Designing a Minibinder for an AbiEii Toxin

The target is the nucleotidyl transferase AbiEii toxin of a Bacillota type IV toxin-antitoxin system, possibly one domain of it: MFNTLSQIGQSFDEEHILWGVGASIMLNHYGLADKPNDIDILVGIDDIKKVDAILKSVGEKKIYEKTDTYSTEYFYEYVINDFDVDVMAGFKINYCDGIFEYIFDKDSISEMKIINGVQIPLTSLEDWYVIYQLIPNREAKVEIIENYLLLNGIKNPNLLERLLKANLPKRVRENIIKILSNRR

The starting binder has 70 residues: SPFTPEEEATKRRLEARLEELKERVKAGGLSPKNPLAYYQRLYRLKKAVETGNGAAFATLLREVEAILRQ

Predicted starting complex, target first:
Amino acid sequence: MFNTLSQIGQSFDEEHILWGVGASIMLNHYGLADKPNDIDILVGIDDIKKVDAILKSVGEKKIYEKTDTYSTEYFYEYVINDFDVDVMAGFKINYCDGIFEYIFDKDSISEMKIINGVQIPLTSLEDWYVIYQLIPNREAKVEIIENYLLLNGIKNPNLLERLLKANLPKRVRENIIKILSNRR
Amino acid sequence: SPFTPEEEATKRRLEARLEELKERVKAGGLSPKNPLAYYQRLYRLKKAVETGNGAAFATLLREVEAILRQ
Repeated sequence: MFNTLSQIGQSFDEEHILWGVGASIMLNHYGLADKPNDIDILVGIDDIKKVDAILKSVGEKKIYEKTDTYSTEYFYEYVINDFDVDVMAGFKINYCDGIFEYIFDKDSISEMKIINGVQIPLTSLEDWYVIYQLIPNREAKVEIIENYLLLNGIKNPNLLERLLKANLPKRVRENIIKILSNRR
Repeated sequence: SPFTPEEEATKRRLEARLEELKERVKAGGLSPKNPLAYYQRLYRLKKAVETGNGAAFATLLREVEAILRQ
């Protein structure tokens, strides 16, 4: 899986694509998930056509079946070297009373991980703390990230502050405030 | 309230013990060698508090303390 990820990263770097890796790969980097089986990638909307061309050249694009959970502008799925690769641009999550829009830009990149000599940009625990609260059946991941941040400190307080300006359920907003208040 | 006063008192005791554990780990500057195992048990400890399950809490607490000694 990591050989496939670094191959993708090399191609994206050559085309100057703004991208970030999230979910299980990012969690695995912090020791908060075992054996990631999927590659979850965020890209800027302006790069989606380049990304699609690159990924179709090295794998197979799947037929995407829309769900009620997401209003994401571009949600593309691929199989590359037998690994599932999801690509999201304009990432949006539907919740009971609204739609959350995830801002993906250079500030969304929290760390660079070197894999096979390639810099792999990782998104943040702070962003995924909020994202997972909006996806059904992710309570354990939410609590694991929360406890990690409370013990080890918030790395990206500016991202939590930016998330507070987004359209979010009241309970999620309160959880962000709690984390920011308890960063002793 | 779906819980009796006795059940609520049990939950408060377990919650205090869980918060004490988290503060002890933070104050001791501990970095668990097996972070996933530690944080998964913390989640399960919280679930035991929410249900007032003292037996599950005690078992999980012993597991967490063993993880922290590694």

The site combines a helical stretch of the target, from E139 to N152, with its loop from G31 to D34. The binder meets it mainly with helix 2, helped by the end of helix 1. Nothing here is measured: all structures and binding outcomes come from a model. Each round mutates the parent sequence, meaning the best design so far, and mutations are always in the binder.

Round 1. Q40 grazes target I144, and K46 forms a salt bridge with target E143. Are Q to M at position 40 and K to Y at position 46 together predicted to strengthen or weaken binding? Prediction: They weaken it greatly. The model finds no reliable pose. Tyrosine cannot replace the charge pairing with E143, a plausible cause, though neither mutation is tested alone.

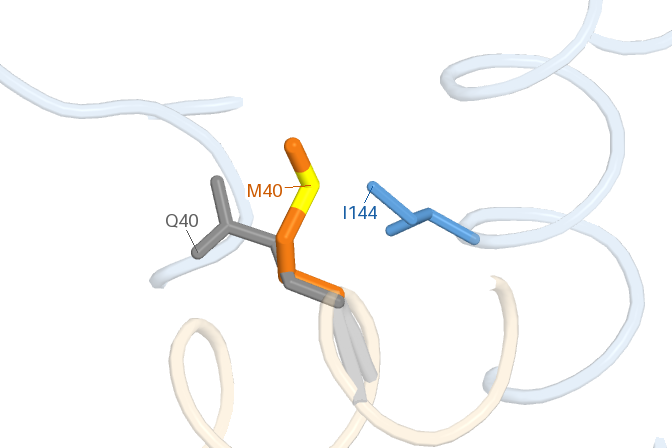
Q to M at position 40 near target I144, overlaid on the parent's pose, with the old side chain gray, the new one orange and target residues blue. Throughout, dashed lines are the polar contacts of just the one model drawn; the discussion ignores those that don't recur across predictions.

Round 2. K22 in helix 1 brushes target N147, and binder loop residue P32 brushes target L151. Should we expect K to Y at position 22 with P to R at position 32 to leave binding intact, or change it? Prediction: Change it, for the worse. The placement becomes uncertain. Either bulky replacement might crowd the edge of the interface.

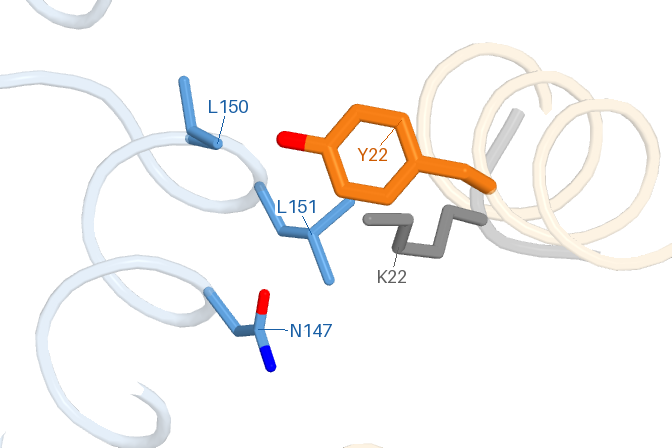
K to Y at position 22, with target N147, L150 and L151.

Round 3. In helix 2, Y39 packs against target L32, I144, N147 and Y148 and hydrogen-bonds to N152, while Y43 rests on target E139, A140 and E143. Do Y to D at position 39 and Y to F at position 43 give better affinity than the parent sequence has? Prediction: No, much poorer affinity. No dependable pose emerges. A small, charged aspartate seems ill suited to a largely hydrophobic pocket, but the change at 43 may also contribute.

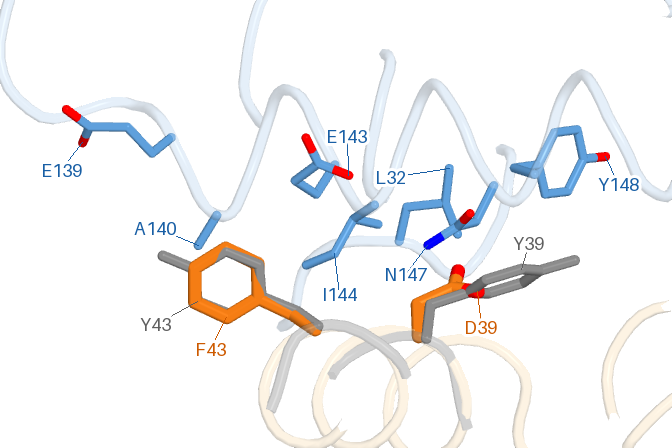
Y to D at position 39 and Y to F at position 43, overlaid on the parent's pose, with target L32, E139, E143, I144 and Y148.

Round 4. P35, early in helix 2, lightly touches target G31, and Y43 covers target E139, A140 and E143. Is P to S at position 35 with Y to I at position 43 a gain, a loss or neutral for binding? Prediction: A loss. The model cannot place the binder confidently. Serine gives up proline's rigidity and isoleucine lacks tyrosine's reach, so either could matter.

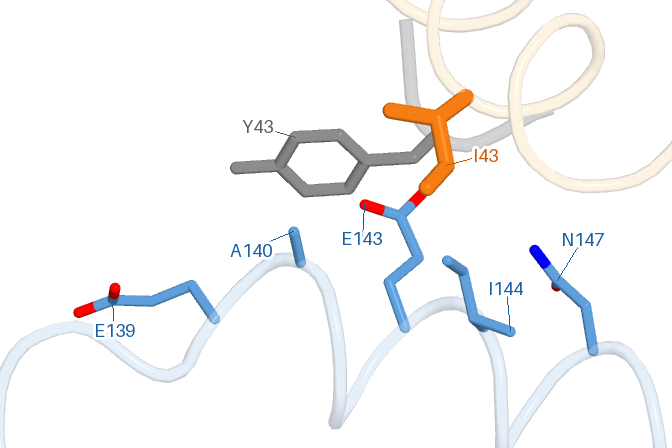
Y to I at position 43, with target E139, A140, E143, I144 and N147.

Round 5. Y43 lies across the target helix at E139, A140 and E143. Should Y to L at position 43 alone be considered a downgrade from the parent sequence? Prediction: Yes, a large downgrade. This one mutation leaves the pose unresolved. Hydrophobicity alone is apparently insufficient, and a long, flat side chain with a polar tip may better suit a surface flanked by glutamates.

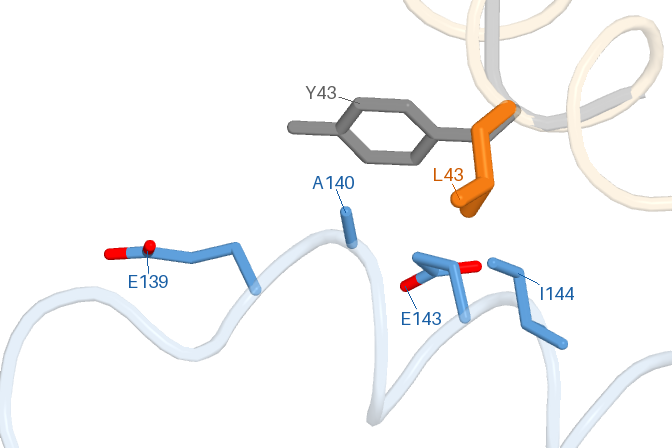
Y to L at position 43, overlaid on the parent's pose, with target E139, A140, E143 and I144.

Round 6. E23 in helix 1 has no lasting contact with the target. Does E to D at position 23 make a poorer binder than the parent sequence? Prediction: No, a roughly equivalent one. Aspartate makes no steady contact either, and it keeps the negative charge, which probably explains the tolerance. The parent sequence is retained.

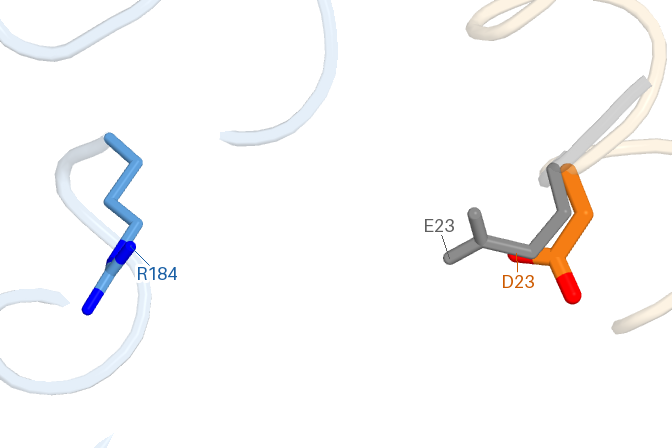
E to D at position 23, with target R184.

Round 7. L36 in helix 2 packs against target L32, A33 and D34, with a backbone hydrogen bond to target G31. Y43 sits on target E139, A140 and E143. Are L to F at position 36 and Y to L at position 43 predicted to strengthen or weaken binding? Prediction: They weaken it sharply. No trustworthy pose results. Leucine at 43 does this by itself, so we learn only that phenylalanine at 36 does not rescue it.

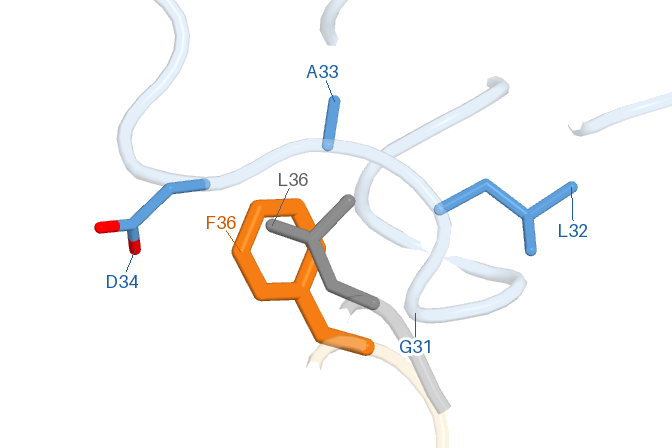
L to F at position 36, with target G31, L32, A33 and D34.

Round 8. E23 makes no steady target contact, whereas L42 in helix 2 packs against target N147. Should we expect E to H at position 23 with L to Q at position 42 to leave binding intact, or change it? Prediction: Change it, for the worse. The binding mode is left in doubt. Trading leucine's nonpolar contact for a polar amide is the likelier cause, although histidine is not tested separately.

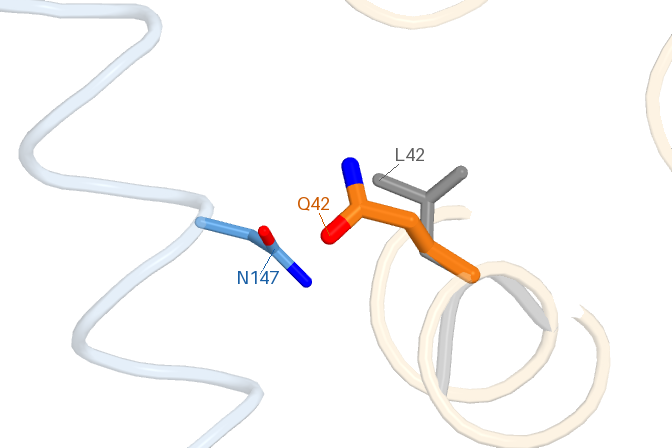
L to Q at position 42, overlaid on the parent's pose, with target N147.

Round 9. E23 lies outside the interface, and Y43 lies on target E139, A140 and E143. Do E to D at position 23 and Y to F at position 43 give better affinity than the parent sequence has? Prediction: No, far poorer affinity. The model settles on no clear pose. Since D23 alone is neutral, suspicion falls on F43. The tyrosine hydroxyl appears to matter, although the parent shows no hydrogen bond from it to the target.

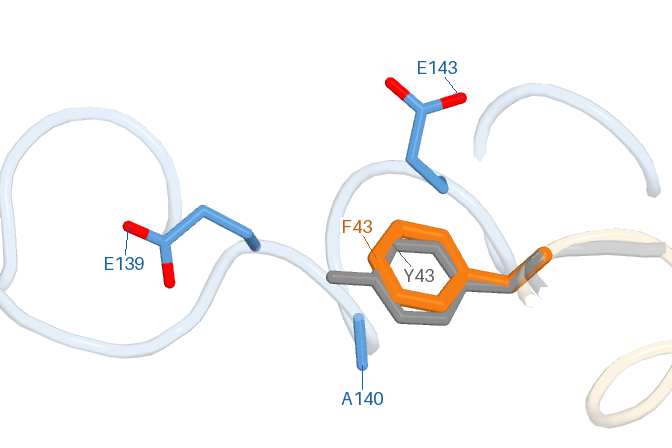
Y to F at position 43, overlaid on the parent's pose, with target E139, A140 and E143.

Round 10. Y38 in helix 2 has no steady target contact. Is Y to V at position 38 a gain, a loss or neutral for binding? Prediction: A loss. The pose becomes unreliable, which the contacts do not explain. Valine is smaller and a poor helix former, so it may unsettle the binder's own fold.

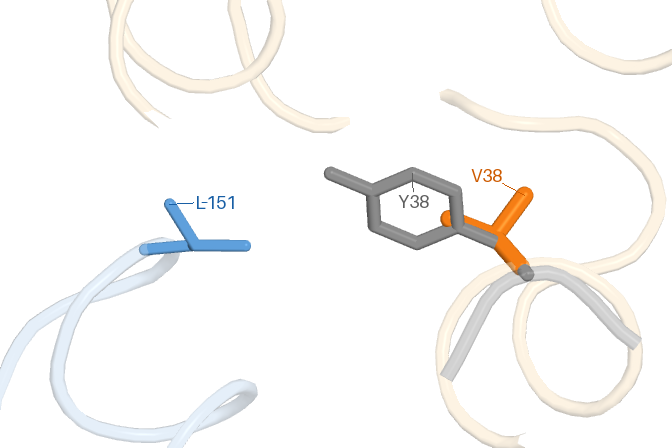
Y to V at position 38, with target L151.

Round 11. Y39 sits among target L32, I144, N147 and Y148, hydrogen-bonded to N152. Should Y to F at position 39 be considered a downgrade from the parent sequence? Prediction: No, a large upgrade. F39 loses the hydrogen bond but keeps all the packing and adds target L151. In this setting, the ring may seat better without its hydroxyl. The variant becomes the parent sequence.

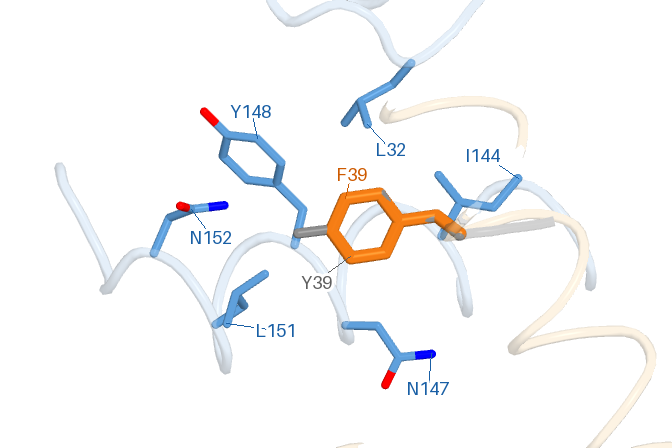
Y to F at position 39, with target L32, I144, N147, Y148, L151 and N152.

Round 12. P35 just reaches target G31. Does P to Q at position 35 make a poorer binder than the parent sequence? Prediction: Yes, a poorer binder. Q35 hydrogen-bonds to the backbone of target Y30 and packs on Y148, and binder L30 gains target L151. However, V25 loses target L151, and the hydrogen bonds from K26 and L36 to the backbones of target L150 and G31 disappear. The new contacts seem to come at the cost of shifting the binder.

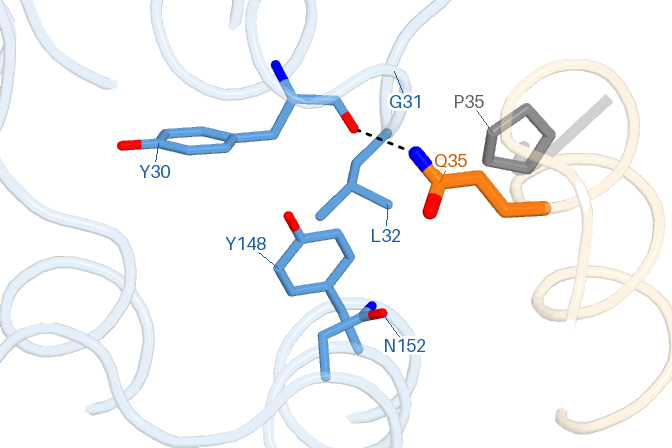
P to Q at position 35, with target Y30, G31, L32, Y148 and N152.

Round 13. P2, in the binder's N-terminal loop, has no lasting target contact. Is P to R at position 2 predicted to strengthen or weaken binding? Prediction: Neither, as binding stays about the same. Arginine also finds no partner, presumably being too far away for its charge to count. The mutation is not kept.

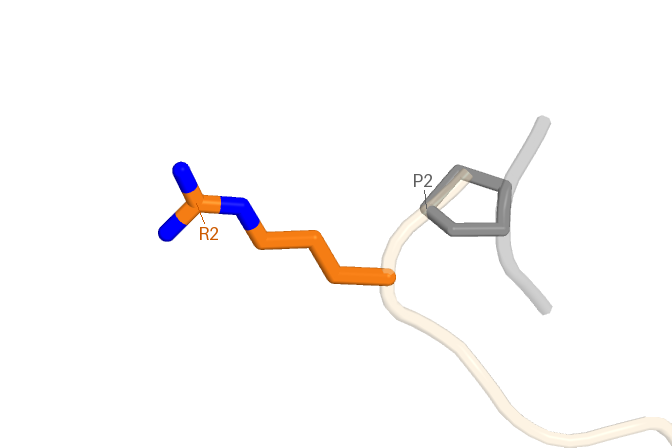
P to R at position 2, with no target residue near enough to draw.

Round 14. L42 leans on target N147. Should we expect L to F at position 42 to leave binding intact, or change it? Prediction: Change it, much for the worse. No convincing pose remains. The ring may be too bulky here. Together with round 8, this suggests a preference for a medium-sized nonpolar side chain.

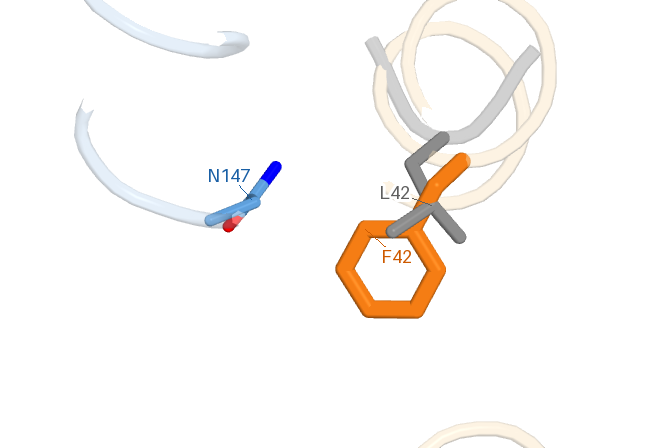
L to F at position 42, with target N147.

Round 15. Q40 in helix 2 makes only glancing contact with target I144. Does Q to E at position 40 give better affinity than the parent sequence has? Prediction: Yes, better affinity. E40 touches I144 just as lightly, so the contacts offer no explanation. The charge might help stabilize the binder's helix. E40 joins F39 in the parent sequence.

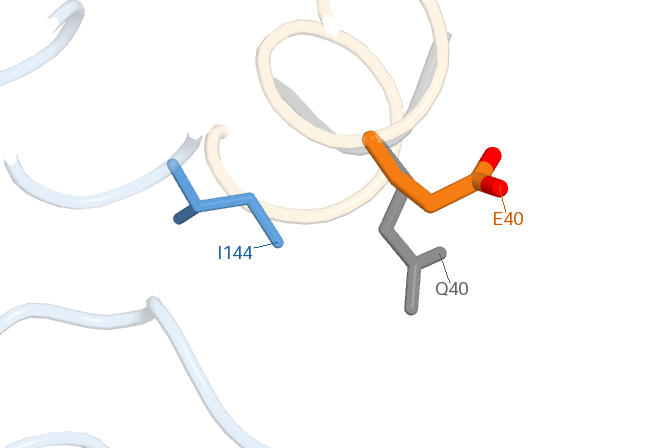
Q to E at position 40, with target I144.

Round 16. In this parent, P35 skims target Y30, G31 and L32. Is P to Q at position 35, now alongside E40, a gain, a loss or neutral for binding? Prediction: A large loss. Q35 packs on target L151 and hydrogen-bonds to N152, while binder L30 gains target L151 and L36 gains target I144. The same three contacts of V25, K26 and L36 vanish as in round 12. Glutamine finds different partners each time, suggesting that compact proline helps preserve the binder's alignment.

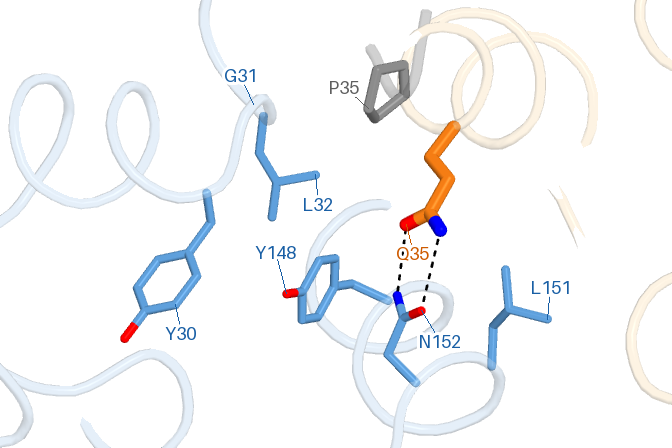
P to Q at position 35, with target Y30, G31, L32, Y148, L151 and N152.

Round 17. Binder P32 brushes target L151, and F39 packs against target L32, I144, N147, Y148 and L151. Should P to A at position 32 with F to Y at position 39 be considered a downgrade from the parent sequence? Prediction: No, an upgrade. Y39 keeps all that packing and restores the hydrogen bond to target N152. A32 makes no steady contact, binder L30 gains target L151, and L36 loses its backbone bond to target G31. A more flexible loop might accommodate the hydroxyl, but neither mutation can be credited alone, and E40 has also arrived since round 11. Both are carried forward.

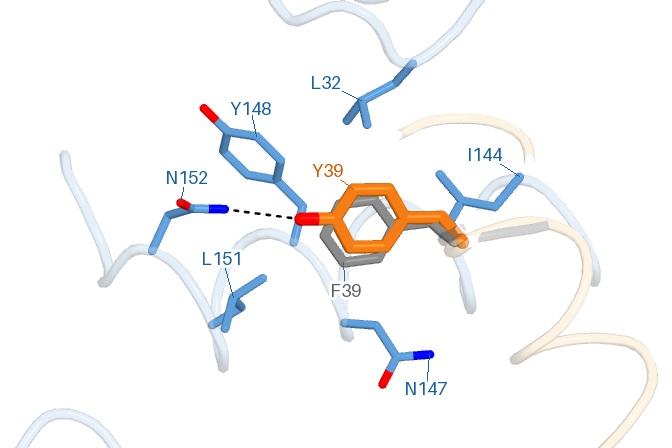
F to Y at position 39, with target L32, I144, N147, Y148, L151 and N152.

Round 18. K22 now hydrogen-bonds to target N147, and L36 packs against target L32, A33 and D34. Do K to Q at position 22 and L to G at position 36 make a poorer binder than the parent sequence? Prediction: Yes, a much poorer binder. The model loses confidence in the pose. Glycine removes the side chain facing the target loop and may loosen helix 2, while the shorter glutamine may miss N147. Their effects cannot be separated.

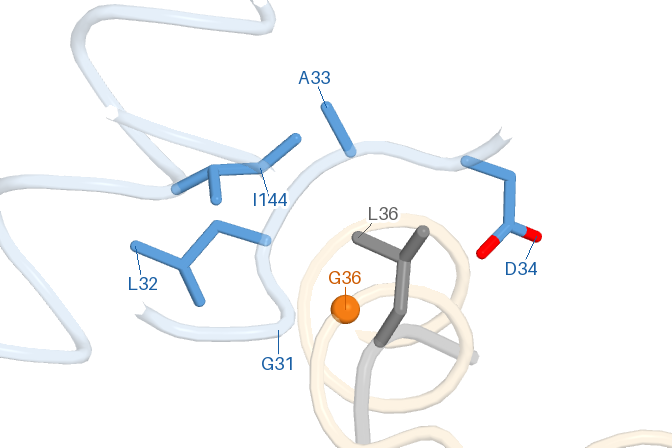
L to G at position 36, with target G31, L32, A33, D34 and I144.

The best design overall comes from round 17: SPFTPEEEATKRRLEARLEELKERVKAGGLSAKNPLAYYERLYRLKKAVETGNGAAFATLLREVEAILRQ

It differs from the start only by P to A at position 32 and Q to E at position 40. Its predicted binding is far better, and its modelled interface is confident.

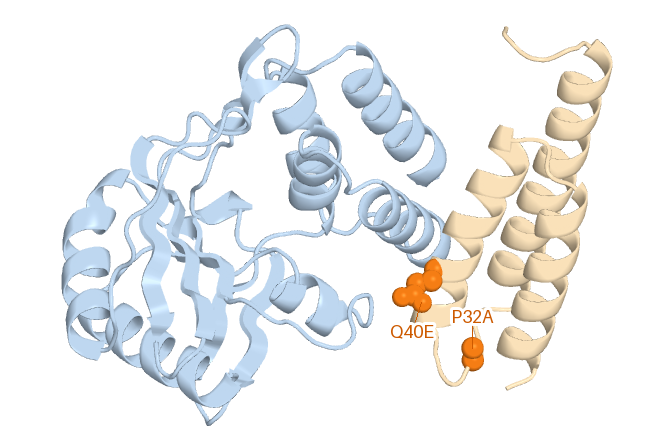
The final complex, with the target pale blue, the binder pale orange and the side chains that differ from the start as orange spheres.

What does this target want? The predictions favor an aromatic ring at binder position 39, in the pocket formed by target L32, I144, N147, Y148 and L151. Phenylalanine or tyrosine can serve, with the preference apparently depending on the surrounding sequence. At 43 they favor tyrosine specifically, against target E139, A140 and E143, and at 42 leucine against N147. Proline at 35 and glutamate at 40 are favored despite their light contacts.

The best model also has L36 on the target loop, V25, K26 and L30 around target L151, and K46 paired with target E143. K22 and K26 hydrogen-bond to target N147 and the L150 backbone, respectively. These roles, like the value of A32, are less certain because no single mutation tests them.

The predictions argue against replacing Y43, or placing glutamine at 35, valine at 38 or phenylalanine at 42. Paired mutations also caution against aspartate at 39, glycine at 36 and losing the positive charge at 46. Extra contacts are not favored when they displace those already holding the binder in position.